Tuning a nanobody against a bacterial plasmid stabilization protein

A phenylalanine sits in a loop just past the end of an acidic helix, with a leucine beside it and an arginine a few residues on. This mix of greasy and charged side chains marks the site on our target, a bacterial plasmid stabilization system protein. The binder is a nanobody.

Target sequence: MRIVWTRSALRDAYAQADYIARSNPLAAARLLEDLLDAADGLVLFPDRGRPGRNGTRELTLVPPFVMVYAVDRAAGEVRVLRVWHGAQQH

Starting nanobody: QVQLVESGGGLVQAGGSLRLSCAASGYTFSRVNMGWFRQAPGKEREGVAAMLKPRNLLLYADSVKGRFTISRDKGKNTVYLQMDSLKPEDTATYYCAAIGREGRLYTFLHWGQGTQVTVSS

Co-folded model of the target and the binder:
Amino acid sequence: MRIVWTRSALRDAYAQADYIARSNPLAAARLLEDLLDAADGLVLFPDRGRPGRNGTRELTLVPPFVMVYAVDRAAGEVRVLRVWHGAQQH
Amino acid sequence: QVQLVESGGGLVQAGGSLRLSCAASGYTFSRVNMGWFRQAPGKEREGVAAMLKPRNLLLYADSVKGRFTISRDKGKNTVYLQMDSLKPEDTATYYCAAIGREGRLYTFLHWGQGTQVTVSS
């Protein structure tokens, strides 16, 4: 089982960090590391996230952010699809 | 080179306790997430417990919550699994796992040889 970040998920994560970096560059760097570390735990607990839309799951270990992912057991992959701020409408 | 050595398995009666140890070595230990998984014959591998850095978040499988405790030795790169109130369904080979990253996009799972836990009824 391995973790794969899609291009969209990376773009989301960097956009969130870039916004924070304008006033707090160290917090932005910490956010990126926290998101990467939270996703790594899915290697052992791929079903830990709550059910989401269209068969996805949502991980909320790094508040206020929501990480959307899908488990592909046939491919042995967990794919991180999106990252957004939990207070934002989407 | 990361190496993981599990110890502490054995035969125990239902209701008993065991403490598993995992000694990890390698240069990236400060960024290593540590955990335990288990596999019984004919069953899929199951995550049991994990400790995630940097927030020290503890995760447990629902089947072991309240009975198992993961902990870490501050002075050594050693992770423990305290297993209390053991049940026959806990019988499995238990593996220590180190979860790290190679680059930014890929995680790796490195695991040891395993230690057998057998719980008799």
């Amino acid at each position: 089982m391995r973790i794969v970040w899609t291009r969209s998920a990376l773009r989301d994560a960097y956009a969130q960090a870039d916004y924070i970096a304008r006033s707090n560059p160290l917090a932005a760097a910490r956010l990126l590391e926290d998101l990467l570390d939270a996703a790594d735990g899915l290697v052992l607990f791929p079903d830990r996230g709550r059910p989401g839309r269209n068969g996805t799951r949502e991980l909320t270990l790094v508040p206020p952010f929501v990480m959307v992912y899908a488990v592909d057991r046939a491919a042995g992959e967990v794919r991180v699809l999106r990252v957004w701020h939990g207070a934002q409408q989407h | 080179q990361v190496q993981l050595v599990e110890s502490g398995g054995g035969l125990v009666q239902a209701g008993g306790s065991l403490r598993l140890s995992c000694a990890a070595s390698g240069y990236t230990f400060s960024r290593v997430n540590m955990g335990w998984f288990r596999q019984a014959p004919g069953k899929e591998r199951e995550g049991v417990a994990a400790m995630l850095k940097p927030r020290n978040l503890l995760l447990y499988a629902d089947s072991v919550k309240g009975r198992f405790t993961i902990s870490r030795d501050k002075g050594k790169n050693t992770v423990y699994l305290q297993m209390d109130s053991l049940k026959p369904e806990d019988t499995a080979t238990y593996y220590c796992a180190a979860i790290g990253r190679e680059g930014r996009l890929y995680t790796f799972l490195h695991w040891g040889q395993g230690t057998q836990v057998t719980v008799s009824s």

All structures and effects on binding here are computed predictions, not laboratory measurements. Residues are numbered sequentially along each chain, without an antibody numbering scheme.

In the starting model, the binder's framework residue F37 rests on target L44. In CDR2, A50 and L59 meet target F45, L59 also reaches target R48, and R55 and L57 engage target L61. In CDR3, I99 lies against target D40 and L44, R101 forms a salt bridge with target D40, and L105, T107 and L109 add further packing.

1. Against the starting design, the N33D+T107S variant is predicted to lose on affinity. N33 in CDR1 grazes target D37 and D40, so an aspartate there may be repelled. T107 packs against target I3 and D40, and serine has one methyl group fewer to offer them. The variant cannot be placed reliably on the target, so both explanations are inferences, and the starting design stays.

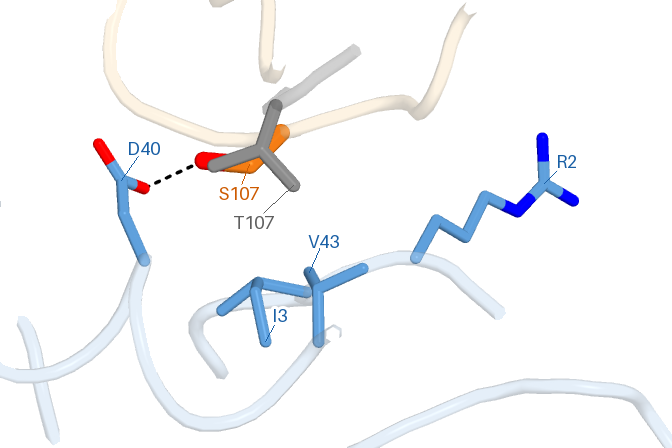
T107S near target I3 and D40, with the old side chain gray, the new one orange and target residues blue. Each close-up shows one of several predicted models, with close polar atoms joined by dashes; only those that persist from model to model count as bonds in the text.

2. If the binder takes on L52N+L105V, its complex with the target is expected to form less readily. L52 in CDR2 only brushes target G41, while L105 in CDR3 leans on target L10. Both substitutions remove hydrophobic surface, which may matter, but the new arrangement is too uncertain to show it.

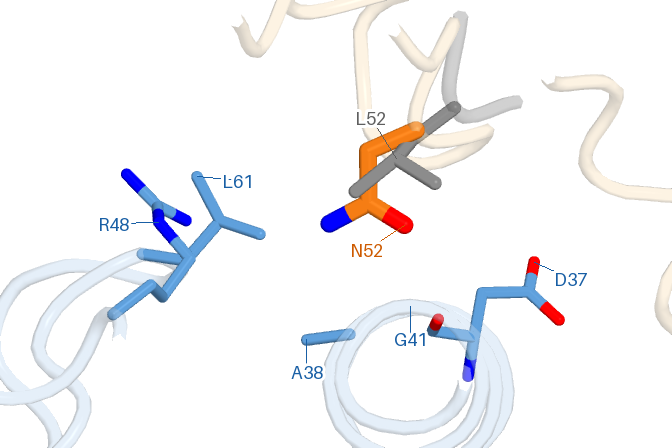
L52N beside target G41, R48 and L61.

3. The predicted change in binding for L57V+L105V is a decrease. The two leucines rest on target L61 and L10, respectively. Valine is shorter and branches closer to the backbone, so it may fit these spots less well, although no trustworthy pose emerges to check this.

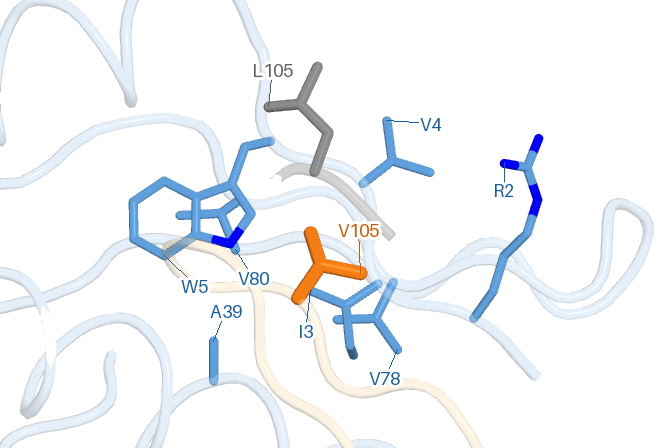
L105V overlaid on the earlier pose, near target I3, V4 and W5.

4. Against the best design so far, still the original, N33E+Y106R loses on predicted affinity. Glutamate again brings a negative charge to a position near target D37 and D40. Y106 in CDR3 skims target R2 and I3, so an arginine there could also face its own charge. Repulsion is plausible at either spot, but the variant's contacts are unresolved.

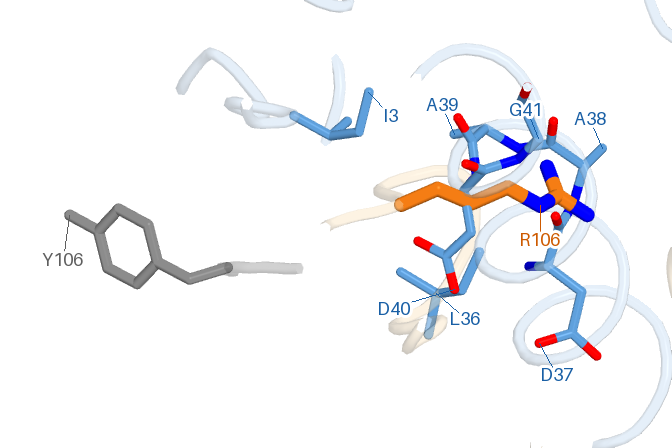
Y106R overlaid on the earlier pose, with target I3, L36 and D40.

5. With P54E+Y106D, the complex is expected to form more readily. P54 in CDR2 has only glancing contact with target D34 and D37, whereas E54 packs against target E33 and D37 and makes a backbone hydrogen bond to the latter. That may offset the cost of sitting close to three target acids. D106 trades tyrosine's faint contacts for no steady contact at all. Elsewhere, binder R101 gains a hydrogen bond to the backbone of target L36, and binder T107 stops packing against target D40. Both substitutions are carried forward.

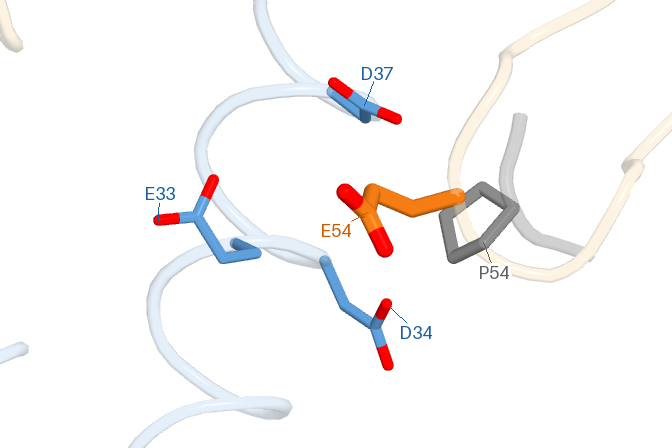
P54E next to target E33, D34 and D37.

6. For L52R+L109W, computed binding decreases. L52 lightly touches target D37, A38, G41 and L61, and L109 in CDR3 sits on target V43. Both replacements are larger and could crowd the target helix, though the model gives no dependable placement. The pair is dropped.

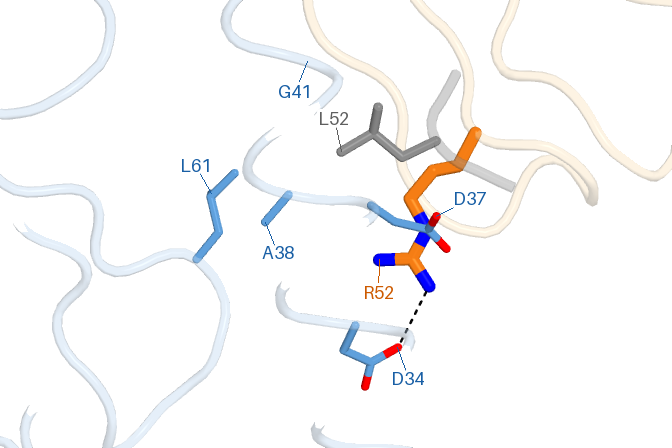
L52R among target D37, A38, G41 and L61.

7. Against the best design so far, R55L+A97K loses heavily on predicted affinity. By this stage, R55 in CDR2 packs against target D34 and forms a salt bridge with it, which leucine cannot do. A97, at the base of CDR3, just reaches target L44, so lysine may force a long, charged chain into a greasy spot. With no reliable pose, either substitution could be responsible.

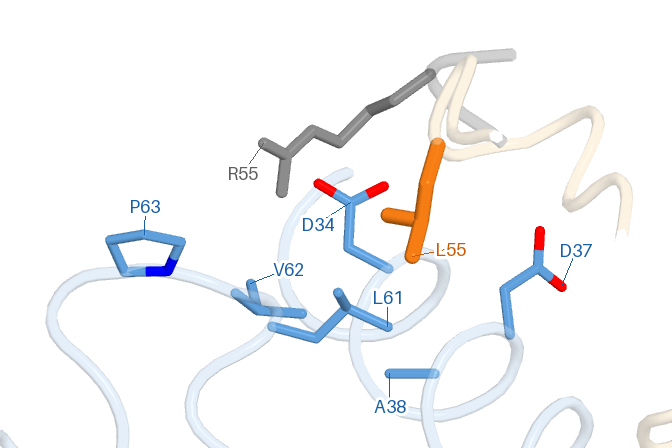
R55L overlaid on the earlier pose, near target D34, L61 and V62.

8. If the binder undergoes L52F+L105V, the complex is predicted to form less readily. Phenylalanine may be too bulky for the spot by target A38 and G41, and valine may disturb the packing that L105 now has with target W5 and L10. The variant settles into no clear position, so the contacts cannot decide between these ideas.

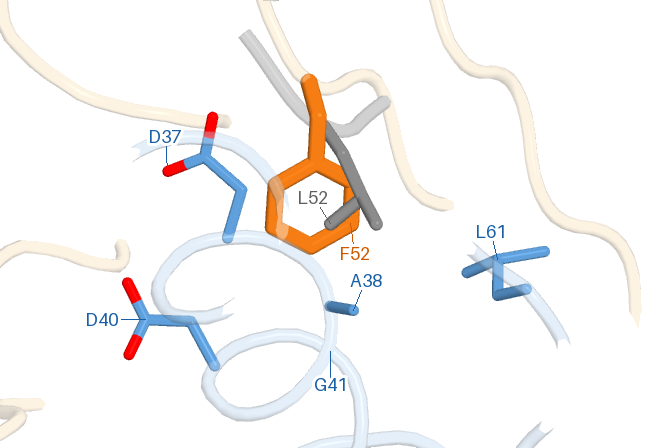
L52F beside target A38, G41 and L61.

9. The modelled effect of R31S+L52I is weaker binding. R31 in CDR1 forms a salt bridge with target E33, and serine has neither the charge nor the reach to replace it. That seems a likelier cost than swapping the lightly engaged L52 for its isomer, but the two change together and the new contacts are uncertain.

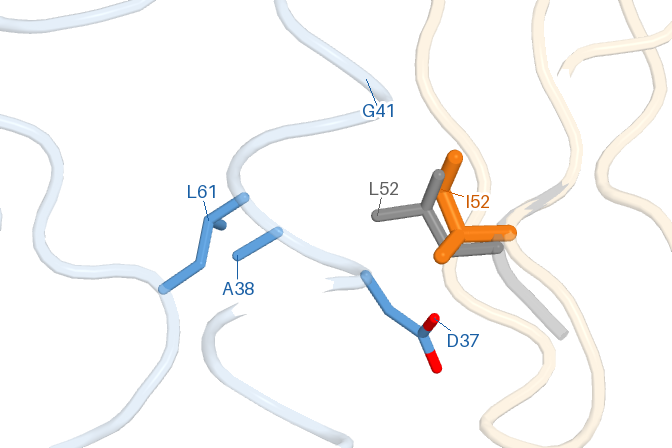
L52I with target D37, A38, G41 and L61.

10. Against the best design so far, the L105G+T107A variant wins on predicted affinity. G105 gives up leucine's packing against target W5 and L10 but makes a backbone hydrogen bond to that tryptophan. A107 loses threonine's hydrogen bond to target D40, keeps its packing against target I3 and adds a backbone-to-backbone hydrogen bond there. Smaller side chains may let CDR3 lie closer to the target's strand. Its neighbours respond too: binder E102 forms a salt bridge with target R2, binder R104 meets target L10, and binder D106 hydrogen-bonds to the backbone of target W5. In exchange, binder I99 leaves target L44 and binder R101 loses its bond to target L36. Both substitutions are kept.

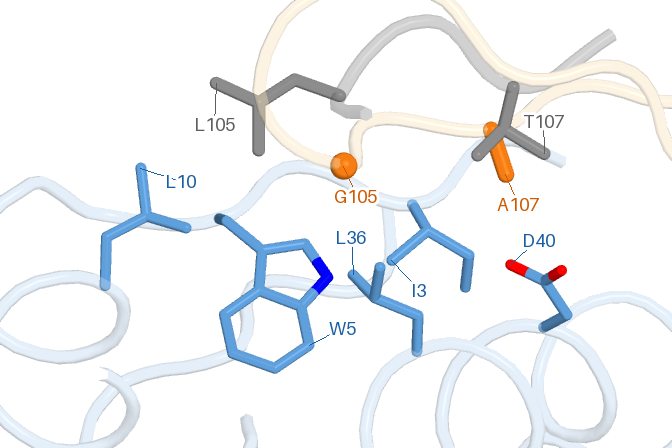
L105G and T107A with target I3, W5, L10 and D40.

11. With L52T+E54P, the complex is expected to form more readily. Where L52 made only faint contacts, T52 hydrogen-bonds to target R48. The restored P54 gives up glutamate's contacts with target E33 and D37 and nestles against target D34, A38 and V62, plausibly easing repulsion from the acidic helix. The whole pose shifts. Binder R31 gains packing against target E33 and D37 and a salt bridge to the former. Binder N33 loses hydrogen bonds to target D37 and D40, and binder K53 loses a salt bridge to target D37. The pair is carried forward, and neither substitution can claim the gain alone.

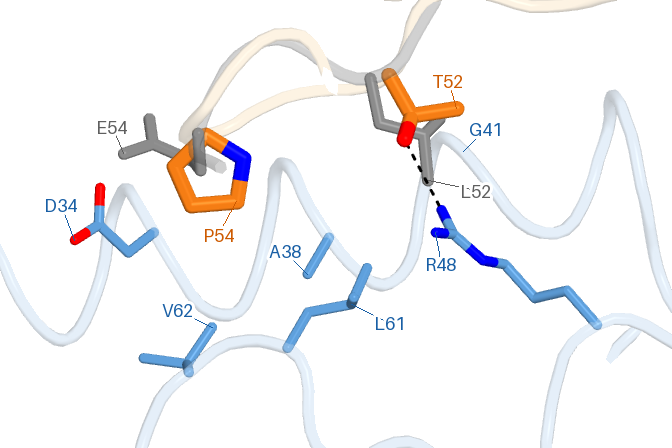
L52T and E54P near target D34, A38, R48 and V62, with the old binder overlaid on the new pose.

12. The predicted change in binding for K53L+R104P is a large decrease. K53 in CDR2 now only grazes target D37, A38 and L61, and L53 packs against that aspartate. R104 in CDR3 lies along target L32 and L36, whereas P104 scarcely reaches the latter. The contacts point toward the proline, which lacks arginine's long chain and may also constrain the loop.

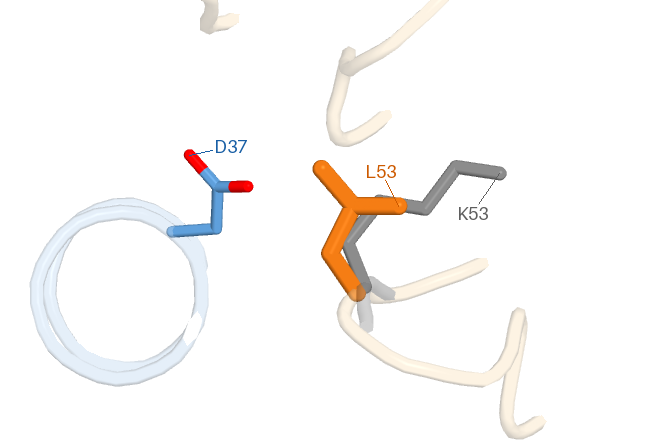
K53L beside target D37.

13. Against the best design so far, L59G+A107I is predicted to lose on affinity by a wide margin. Glycine removes the side chain that covers target F45 and R48. Isoleucine adds bulk where A107, now only lightly touching target I3 and D40, may have little room. Either could be costly, but the variant has no credible pose to inspect.

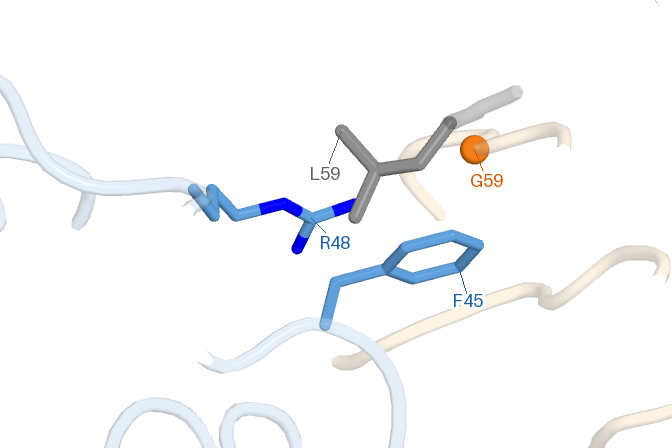
L59G at target F45 and R48.

14. If the binder takes on K53L+L57E, the complex is expected to form more readily. L53 again replaces lysine's slight contacts with packing against target D37. L57, by now in only marginal contact with target R48 and L61, becomes a glutamate that forms a salt bridge with that arginine. An acid appears to suit this basic spot beyond the helix. Both substitutions are kept, and the presence of K53L here adds to the suspicion on R104P in variant 12.

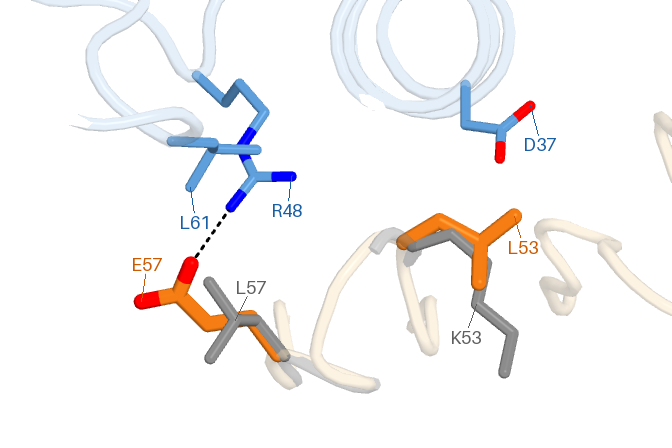
K53L and L57E with target D37, R48 and L61.

15. For N33R+E57D, computed binding falls sharply. N33 now hydrogen-bonds to the backbone of target D37 and sits against target G41, a close fit that may not admit arginine despite the acids nearby. D57 keeps glutamate's charge but is one carbon shorter and may miss target R48. The new geometry is too uncertain to confirm either idea.

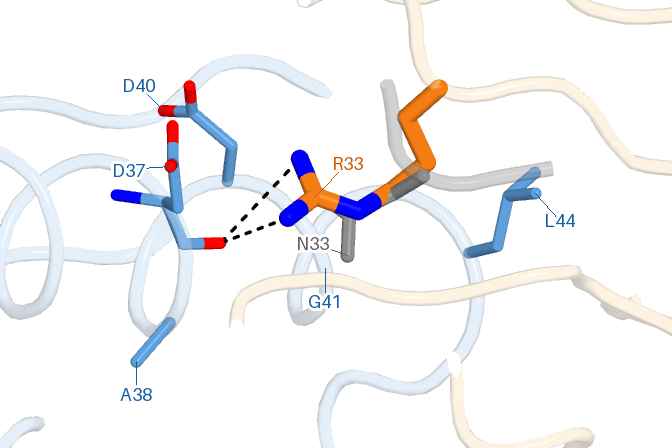
N33R near target D37, D40 and G41.

16. Against the best design so far, the I99V+R104P variant loses heavily on predicted affinity. In CDR3, V99 keeps isoleucine's contacts with target D40, V43 and L44, while P104 holds on to target L36 but loses target L32. Binder R31 stops packing against target E33 and D37. There are gains as well: binder R31 and R101 form salt bridges with target D34 and D37, respectively, and binder A107 regains its backbone bond with target I3. The contacts alone do not explain so large a drop, though both variants containing R104P fare very poorly.

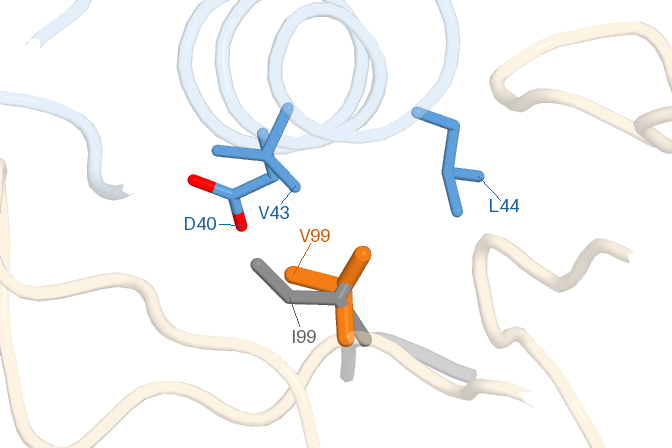
I99V against target D40, V43 and L44.

The best design overall is variant 14, which has a confidently modelled interface and is predicted to bind far better than the start. It carries L52T+K53L+L57E+L105G+Y106D+T107A, with position 54 back at its original proline.

Final nanobody: QVQLVESGGGLVQAGGSLRLSCAASGYTFSRVNMGWFRQAPGKEREGVAAMTLPRNELLYADSVKGRFTISRDKGKNTVYLQMDSLKPEDTATYYCAAIGREGRGDAFLHWGQGTQVTVSS

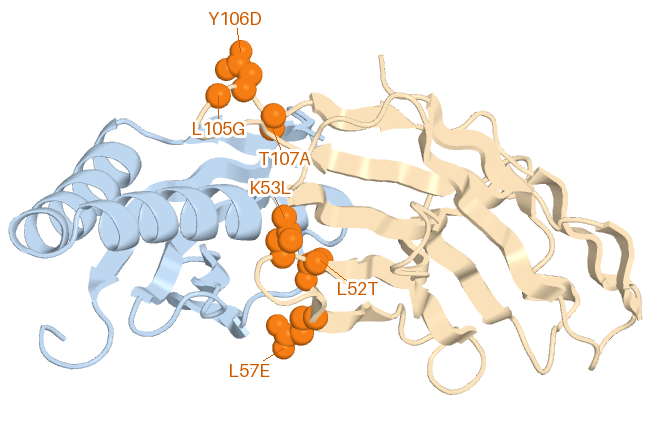
The final complex, with the target pale blue, the binder pale orange and side chains that differ from the start as orange spheres.

So what does this target want? Along its acidic helix, the predictions favor arginines with room to reach: binder R31 for target E33 and D37, and binder R101 for target D40. Binder R104 serves differently, laying its long chain over target L32 and L36. Binder L53 and P54 add uncharged packing against the helix, while the compact binder N33 bonds to its backbone.

Around target V43, L44 and F45, the predictions favor hydrophobic cover from binder F37, A50, L59 and I99. Target R48 takes polar partners, a small hydroxyl at binder position 52 and a glutamate at 57, and binder R55 bonds to the backbone of target L61. Glycine and alanine at binder positions 105 and 107 are favored as a pair, although the backbone bonds they first bring are not among the final design's main contacts.

The warnings are less certain, because every substitution comes with a partner. On the binder, the predictions lean against a charge at 33, bulky residues at 52, proline at 104, valine at 105 and isoleucine at 107, and against giving up R31, R55 or L59.